# A nanobody against an alpha-glucosidase C-terminal domain

Our target was a protein from Faecalibacillus containing an alpha-glucosidase C-terminal domain, and the sequence may cover just one domain of it. The site was a set of strands and adjoining loops, rich in aromatic residues.

Target sequence: MTLGKYELIMKDDENIYAYKRLYKDEEMIVYCNFSNQEVSYDASILKNEKILIQNYEKHQKGTLKPYESIVFYQKSRA

Starting nanobody: QVQLQESGGGLVQAGGSLRLSCAASGNIDDLLIMGWYRQAPGKEREFVAAITSGGRTRYADSVKGRFTISRDNAKNTVYLQMNSLKPEDTAVYYCASLLGLYWGQGTQVTVSS

In silico complex, binder last:
């Protein structure tokens, strides 16, 4: 996890802590909603993703429930 | 890979105080939100408190006014000050990051009546 490029996403939302790490043809995308409100995110950056870890039992793509955290993994386009 | 190491647990009488510490290391992005959860015997793990790198906090209703979470970003350490302890606060307390994505091994807190 110390390798790869770090890139903040959704920087204008004060309640969202989101970022991605890119290494070669792999990327991990992290979303954390630190609020009691449901928040939408741009799911078009998720193409062939897998969920690596989450704190809710189910995730609805494009939406973060109150205090939801989730990590996606996907291969970058080669 | 985040490493989280709790300390400060122990035995205390009801009405007493304890201060838990969580030393964190690893990728600093995975430490943007740090917090505490607890698990009493026979119960599910429950949220206690969380703090962001910017200092915003969240508490479970059961601990509001009695527990205070804080962090020292220079030391990558998060603290839980627990005052006015009750027997129902008895649990293993876990440090966690990103609202429960990564976990420490836990520290026992026992509050006797």

All structures and effects on binding were computed, and none was measured. Numbering is sequential along each chain.

At the start, the binder's CDR1 lay against the target's Tyr6, Tyr17, Tyr19 and Arg21. CDR2 covered the target's Phe34, and CDR3 reached its Cys32, Ile53, Asn55 and Ser69. Each variant changed the best binder so far, which we'll call the working design.

## Around the target's aromatic residues

We began with Leu31 to Ile and Gly54 to Glu, which together were predicted to disfavor binding. Ile31 only grazed the target. Glu54 packed and hydrogen-bonded against the target's Tyr17, where glycine had made no lasting contact, but the binder's Asp29 lost its packing on the target's Tyr6 and Tyr19. That loss may have outweighed the new bond, and we kept the starting design.

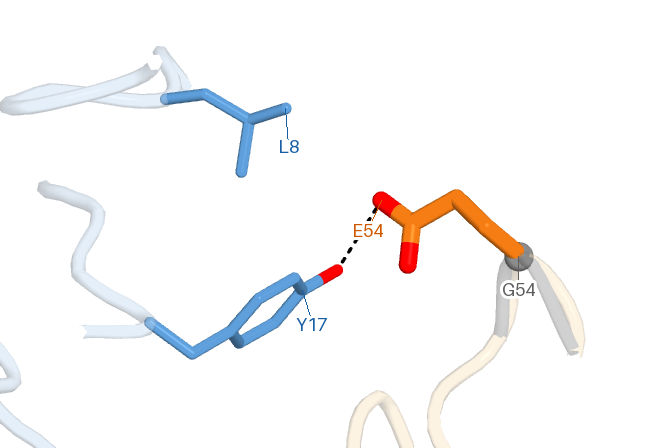
Gly54 to Glu near the target's Leu8 and Tyr17 (blue), with the old side chain gray, the new one orange and the old binder laid onto the new pose. Throughout, dashed lines are the polar contacts of just the one model drawn; some don't hold up in repeat predictions, and the text doesn't count them.

Compared with the start, the variant carrying Ile28 to Pro, Leu32 to Phe and Leu101 to Ile showed a predicted gain in affinity. Ile101 traded the target's polar Gln54 and Asn55 for Ile70 and Val71, plausibly better company for a hydrocarbon side chain. Phe32 kept the target's Tyr17 but left Tyr19. Pro28 had no steady contact, though proline can stiffen a loop. The credit could not be divided, and all three entered the working design.

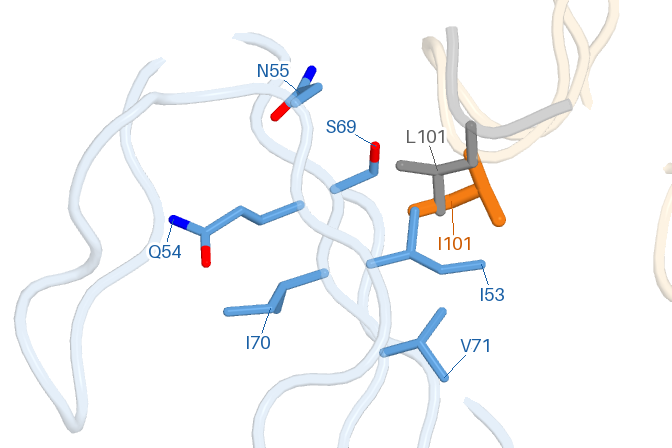
Leu101 to Ile among the target's Ile53, Gln54, Asn55, Ser69, Ile70 and Val71.

With Asn27 to Leu, Arg56 to Lys and Arg58 to Trp, the binder was expected to bind far less strongly. Leu27 gave up a hydrogen bond to the target's Arg21, and Lys56 scarcely reached the surface. Trp58 bonded to the backbone of the target's Glu14 but lost arginine's bonds to Asn15 and the Phe34 backbone. The pose shifted, perhaps because several polar anchors went at once.

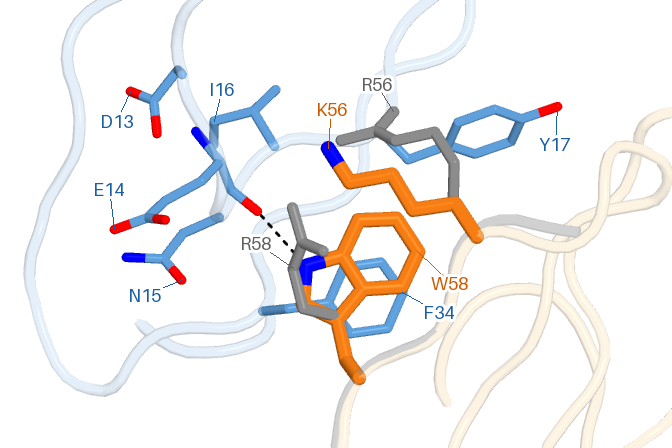
Arg58 to Trp and Arg56 to Lys near the target's Glu14, Asn15 and Phe34, with the old binder laid onto the new pose.

Phe32 to Tyr with Ala50 to Val disfavored binding in the model. Both kept their partners, the target's Tyr17 and Phe34 respectively. However, the binder's Arg58 lost its hydrogen bonds to the target's Asn15 and Phe34 backbone, so the added bulk may have disturbed neighboring contacts.

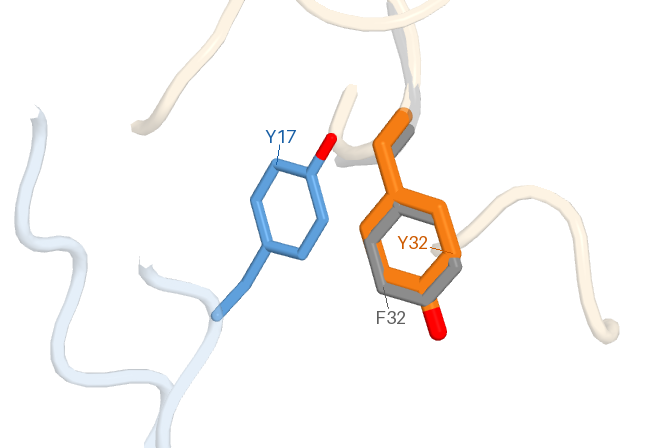
Phe32 to Tyr beside the target's Tyr17.

## CDR3 and the strands beneath it

Against the working design, Gly100 to Leu with Ile101 to Met showed a large loss of predicted affinity. Leu100 found only glancing contacts, while Met101 left the target's Ile70 and Val71. The pose moved, and CDR1 lost hydrogen bonds to the target's Arg21 and Tyr17. Glycine allows backbone shapes that other residues resist, and this loop may have needed one.

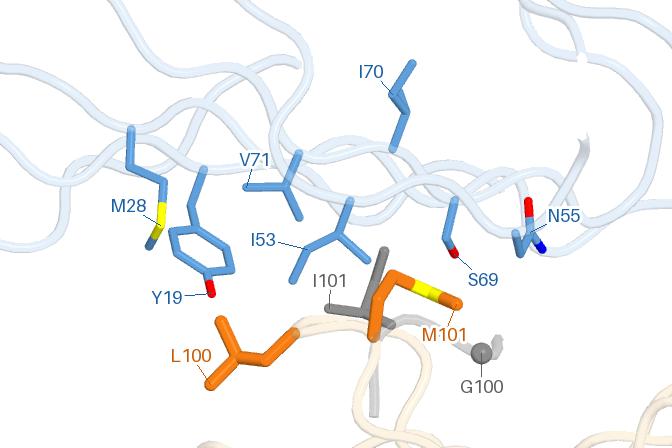
Ile101 to Met and Gly100 to Leu near the target's Tyr19, Met28, Ile53, Asn55 and Ser69.

Given Leu99 to Asn, Gly100 to Val and Ile101 to Tyr, the binder was predicted to bind much less strongly. No reliable pose emerged, so we could only consider what had been replaced. Leu99 had packed against the target's Cys32, Asn33 and Tyr67, with backbone bonds to Asn55 and Ser69. A polar asparagine probably suited that packing poorly, although both neighbors changed too.

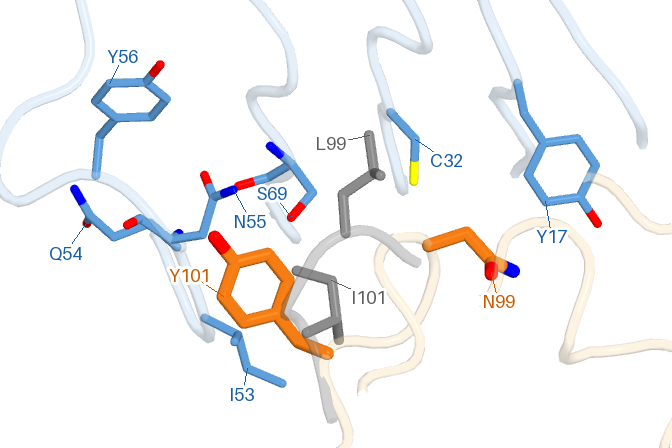
Leu99 to Asn and Ile101 to Tyr near the target's Cys32, Ile53, Asn55 and Ser69, with the variant laid onto the earlier pose.

Leu98 to Pro with Gly100 to Arg was computed to disfavor binding heavily. Again the model could not place the binder with confidence. Leu98 had packed on the target's Tyr17 and Cys32 and made a backbone hydrogen bond to Ser69. Proline restricts the backbone and lacks an amide hydrogen, so either it or the loss of glycine could have distorted the loop.

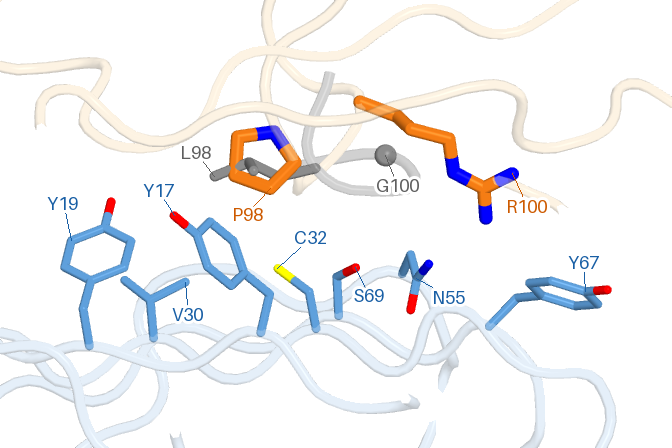
Leu98 to Pro and Gly100 to Arg near the target's Tyr17, Tyr19, Cys32 and Ser69.

## Charged side chains in CDR1 and CDR2

Relative to the working design, Asn27 to Lys, Phe32 to Tyr and Arg58 to Lys left predicted affinity about unchanged. Lys27 sat near the like charge of the target's Arg21, and Tyr32 stayed on Tyr17. Lys58 lost arginine's hydrogen bonds but still packed on the target's Phe34 and Tyr67. Those bonds were apparently dispensable here, with a long, positive side chain still in place. We carried nothing forward.

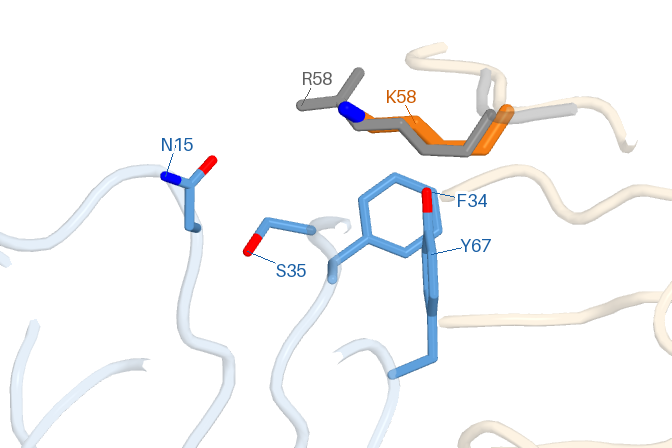
Arg58 to Lys beside the target's Asn15, Phe34, Ser35 and Tyr67.

Changing Arg58 to Tyr and Gly100 to His was expected to weaken binding greatly. There was no dependable pose to inspect. The variant had lost both the arginine beside the target's Phe34 and the flexible CDR3 glycine, and either might have been responsible.

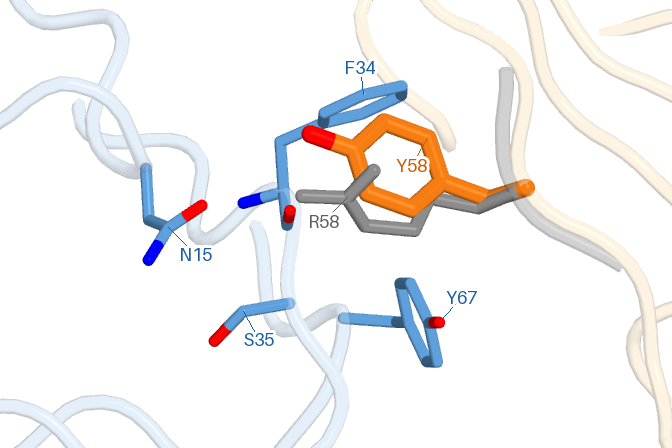
Arg58 to Tyr near the target's Asn15, Phe34 and Tyr67, with the variant laid onto the earlier pose.

Phe32 to Arg with Gly54 to Glu was predicted to favor binding. Where phenylalanine had touched only the target's Tyr17, Arg32 packed on Tyr6, Tyr17 and Tyr19 and hydrogen-bonded to the first two. Arginine can lie against aromatic rings while bonding to their hydroxyls. Glu54 added packing on the target's Leu8 and Tyr17, plus a hydrogen bond to the latter. It had appeared in our first variant too, so its value may depend on its neighbors. Both changes joined the working design.

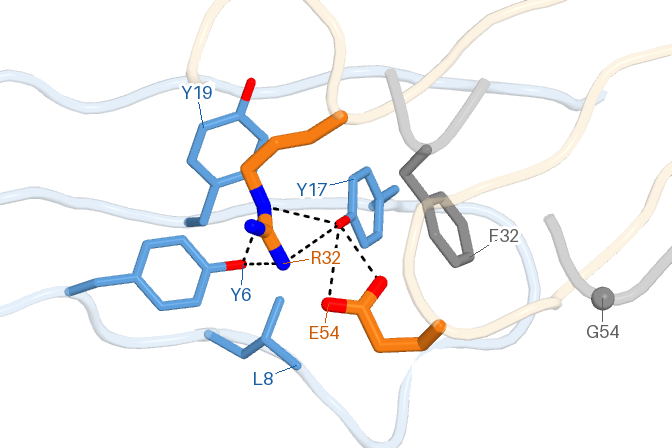
Phe32 to Arg and Gly54 to Glu against the target's Tyr6, Leu8, Tyr17 and Tyr19.

Beside this new working design, Pro28 to Ile, Glu54 to Ser and Arg58 to Lys showed a steep loss of computed affinity. Ile28 lost proline's contact with the target's Thr2, Ser54 hardly reached Tyr17, and Lys58 packed only on Tyr67. The pose shifted, and the binder's Asp29 lost its salt bridge to the target's Arg21. Lysine had been tolerated earlier, which suggested that the other changes or the new context mattered.

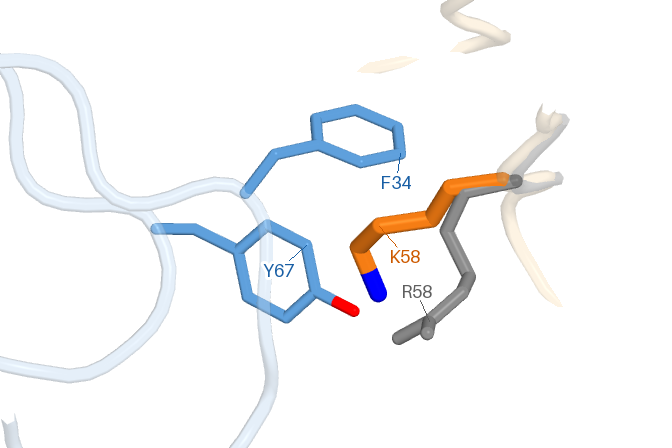
Arg58 to Lys near the target's Phe34 and Tyr67, with the old binder laid onto the new pose.

With Asp29 to Asn and Leu99 to Tyr, the binder was predicted to bind less strongly. Neutral Asn29 gave up the salt bridge and settled against the target's tyrosines, while Tyr99 lost leucine's packing on the target's Cys32. In the shifted pose, the binder's Arg32 also left the target's Tyr6 and Tyr19, which may have added to the cost.

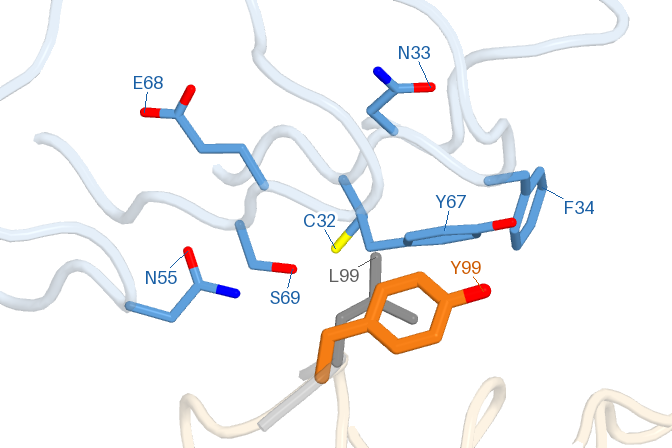
Leu99 to Tyr near the target's Cys32, Phe34, Asn55 and Tyr67.

Asp29 to Met, Arg32 to Leu and Ser53 to Met had a roughly neutral influence on modelled binding. Met29 lost the salt bridge but packed on the target's Tyr6, Tyr19, Arg21 and Met28. Leu32 covered the same tyrosines as arginine, without hydrogen bonds, and both it and Met53 reached the target's Leu3. Hydrophobic packing seemed to compensate for the lost polar contacts, and the working design stood.

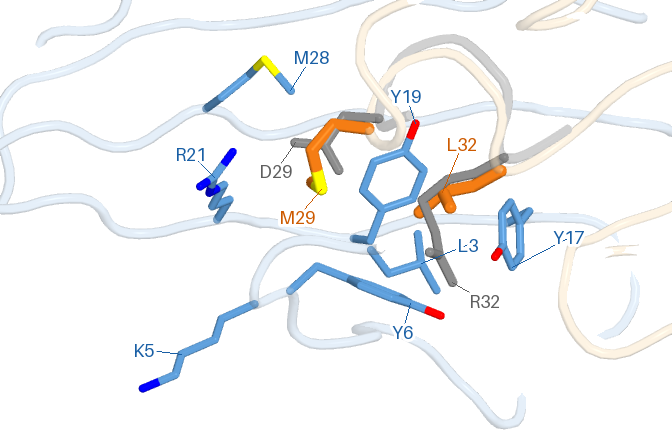
Asp29 to Met and Arg32 to Leu among the target's Leu3, Tyr6, Tyr17, Tyr19, Arg21 and Met28.

## The target's Phe34 loop and N terminus

Compared with the working design, Ser53 to Thr with Arg58 to Leu showed a large predicted loss of affinity. Serine had merely brushed the target's Tyr17, and Thr53 had no steady partner. Leu58 packed on the target's Phe34 and Tyr67 but could not replace arginine's bonds to Asn15 and the Glu14 and Phe34 backbones. Packing alone seemed insufficient at this polar edge.

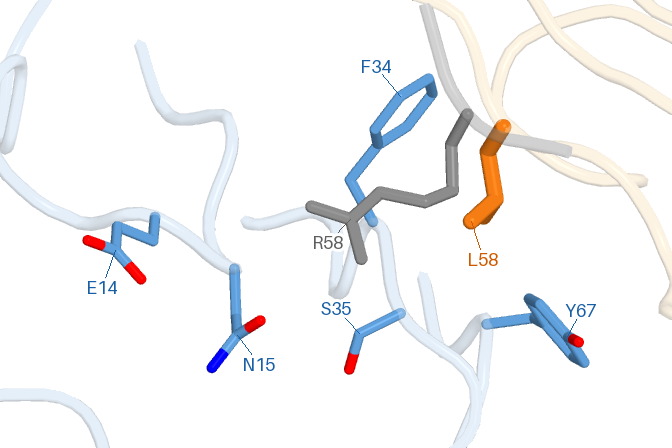
Arg58 to Leu beside the target's Glu14, Asn15, Phe34 and Tyr67.

Changed by Pro28 to Lys and Arg58 to Thr, the binder was expected to bind far more weakly. Lys28 left the target's Thr2, and the short Thr58 packed on Phe34 and Tyr67 without hydrogen bonding. The binder's Asp29 also lost its salt bridge, as though CDR1 had loosened without proline.

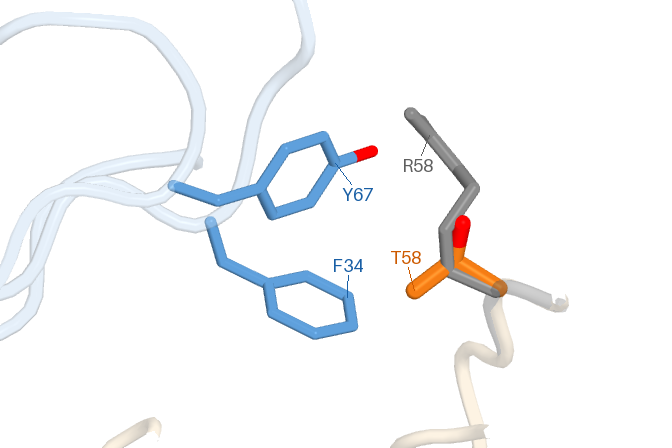
Arg58 to Thr near the target's Phe34 and Tyr67, with the old binder laid onto the new pose.

Pro28 to Glu with Ile101 to Pro strongly disfavored binding in the prediction. Glu28 found no lasting partner. Ile101 had by now been resting on the target's Ile53, Gln54, Asn55 and Ser69, and the more compact Pro101 kept only Ile53 and Asn55. The binder's Asp29 and Arg32 lost hydrogen bonds too, so both loops may have suffered.

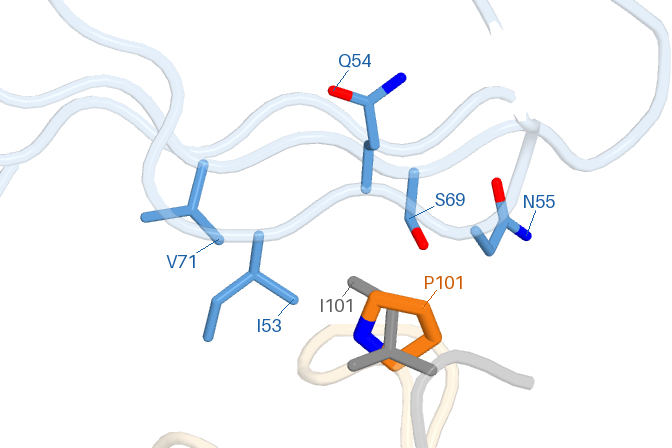
Ile101 to Pro near the target's Ile53, Gln54, Asn55 and Ser69.

Against the working design, Pro28 to Tyr with Arg58 to Val showed a major drop in computed affinity. Tyr28 lost the contact with the target's Thr2. Val58 still touched the target's Phe34 but offered neither charge nor hydrogen bonds, so the likely causes again lay at both positions.

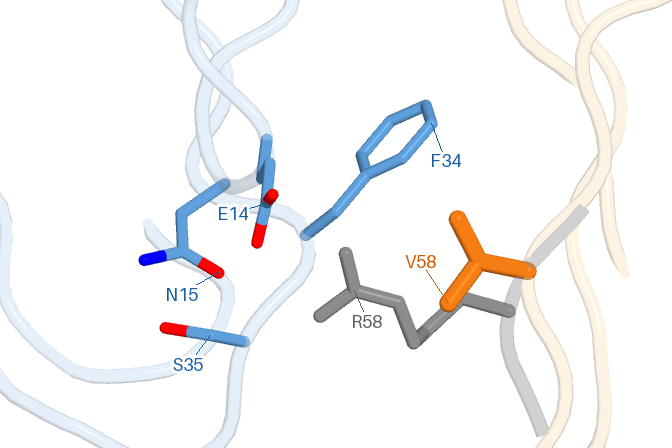
Arg58 to Val beside the target's Glu14, Asn15, Phe34 and Ser35.

## Residues flanking the target's Tyr17

With Leu31 to Ile and Ser53 to Glu, the binder was predicted to bind more strongly. Position 31 still had no steady contact, Glu53 only skimmed the target's Tyr17 as serine had, and the binder's Arg32 lost its hydrogen bond to the target's Tyr6. The contacts did not explain this gain. Both changes entered the working design.

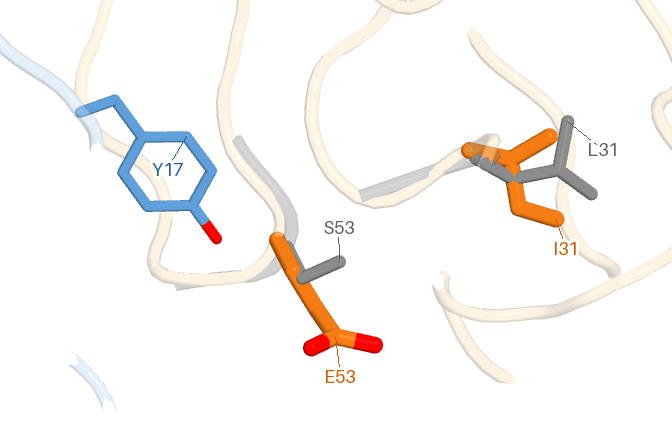
Ser53 to Glu and Leu31 to Ile, shown with the target's Tyr17.

Asp30 to Leu with Ile33 to Leu was computed to have little influence on binding. Leu30 brushed the target's Tyr19 and Val71, where aspartate had had no steady partner. Leu33 kept the target's Tyr17 and Cys32 but lost Phe34. Small gains and losses may have cancelled, and neither change was kept.

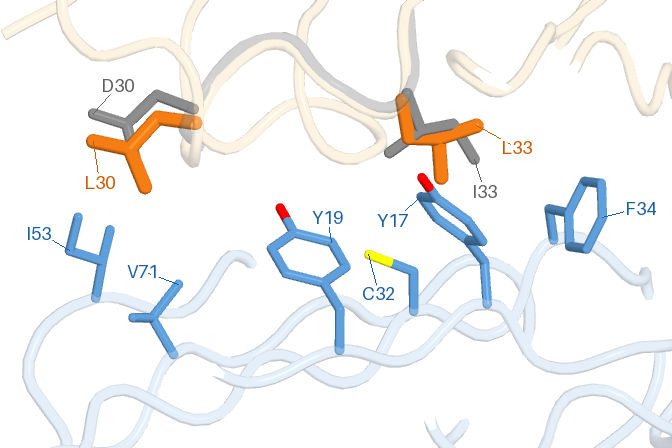
Ile33 to Leu and Asp30 to Leu near the target's Tyr17, Tyr19, Cys32, Phe34 and Val71.

## What this target wants from a binder

The best design combined Ile28 to Pro, Leu31 to Ile, Leu32 to Arg, Ser53 to Glu, Gly54 to Glu and Leu101 to Ile. Its predicted binding was far better than at the start, with a confidently modelled interface.

Final nanobody: QVQLQESGGGLVQAGGSLRLSCAASGNPDDIRIMGWYRQAPGKEREFVAAITEEGRTRYADSVKGRFTISRDNAKNTVYLQMNSLKPEDTAVYYCASLLGIYWGQGTQVTVSS

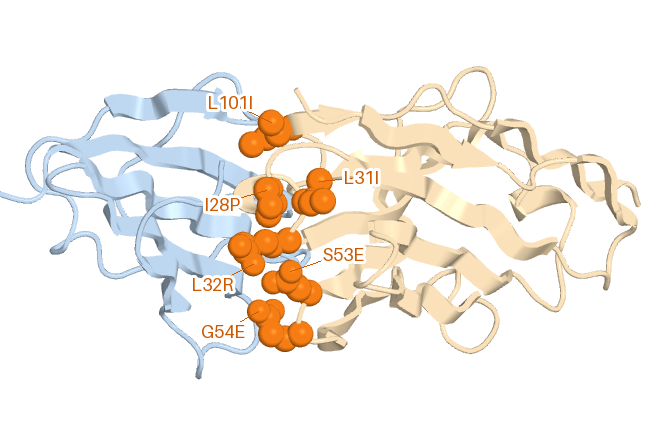
The final complex, with the target pale blue, the binder pale orange and side chains that differ from the start as orange spheres.

Because changes always came in groups, single-position preferences remained inferences. The predictions favored covering the target's tyrosines with the binder's Arg32, Ile33 and Glu54, while its Asp29 paired with the target's Arg21. Methionine at 29 and leucine at 32 were tolerated within one combination.

Around the target's Phe34, they favored the binder's Arg56 and Arg58, long enough to pack on the ring and hydrogen-bond to the neighboring backbone. Every variant with an uncharged residue at 58 fared much worse, and lysine was tolerated in only one setting.

In CDR3, they favored leucines at 98 and 99 for packing and backbone bonds, glycine at 100, and isoleucine at 101 against the target's Ile53. The changes to avoid, as far as the predictions went, were proline at 98 or 101, any side chain at 100, loss of Pro28 and loss of the positive charge at 58.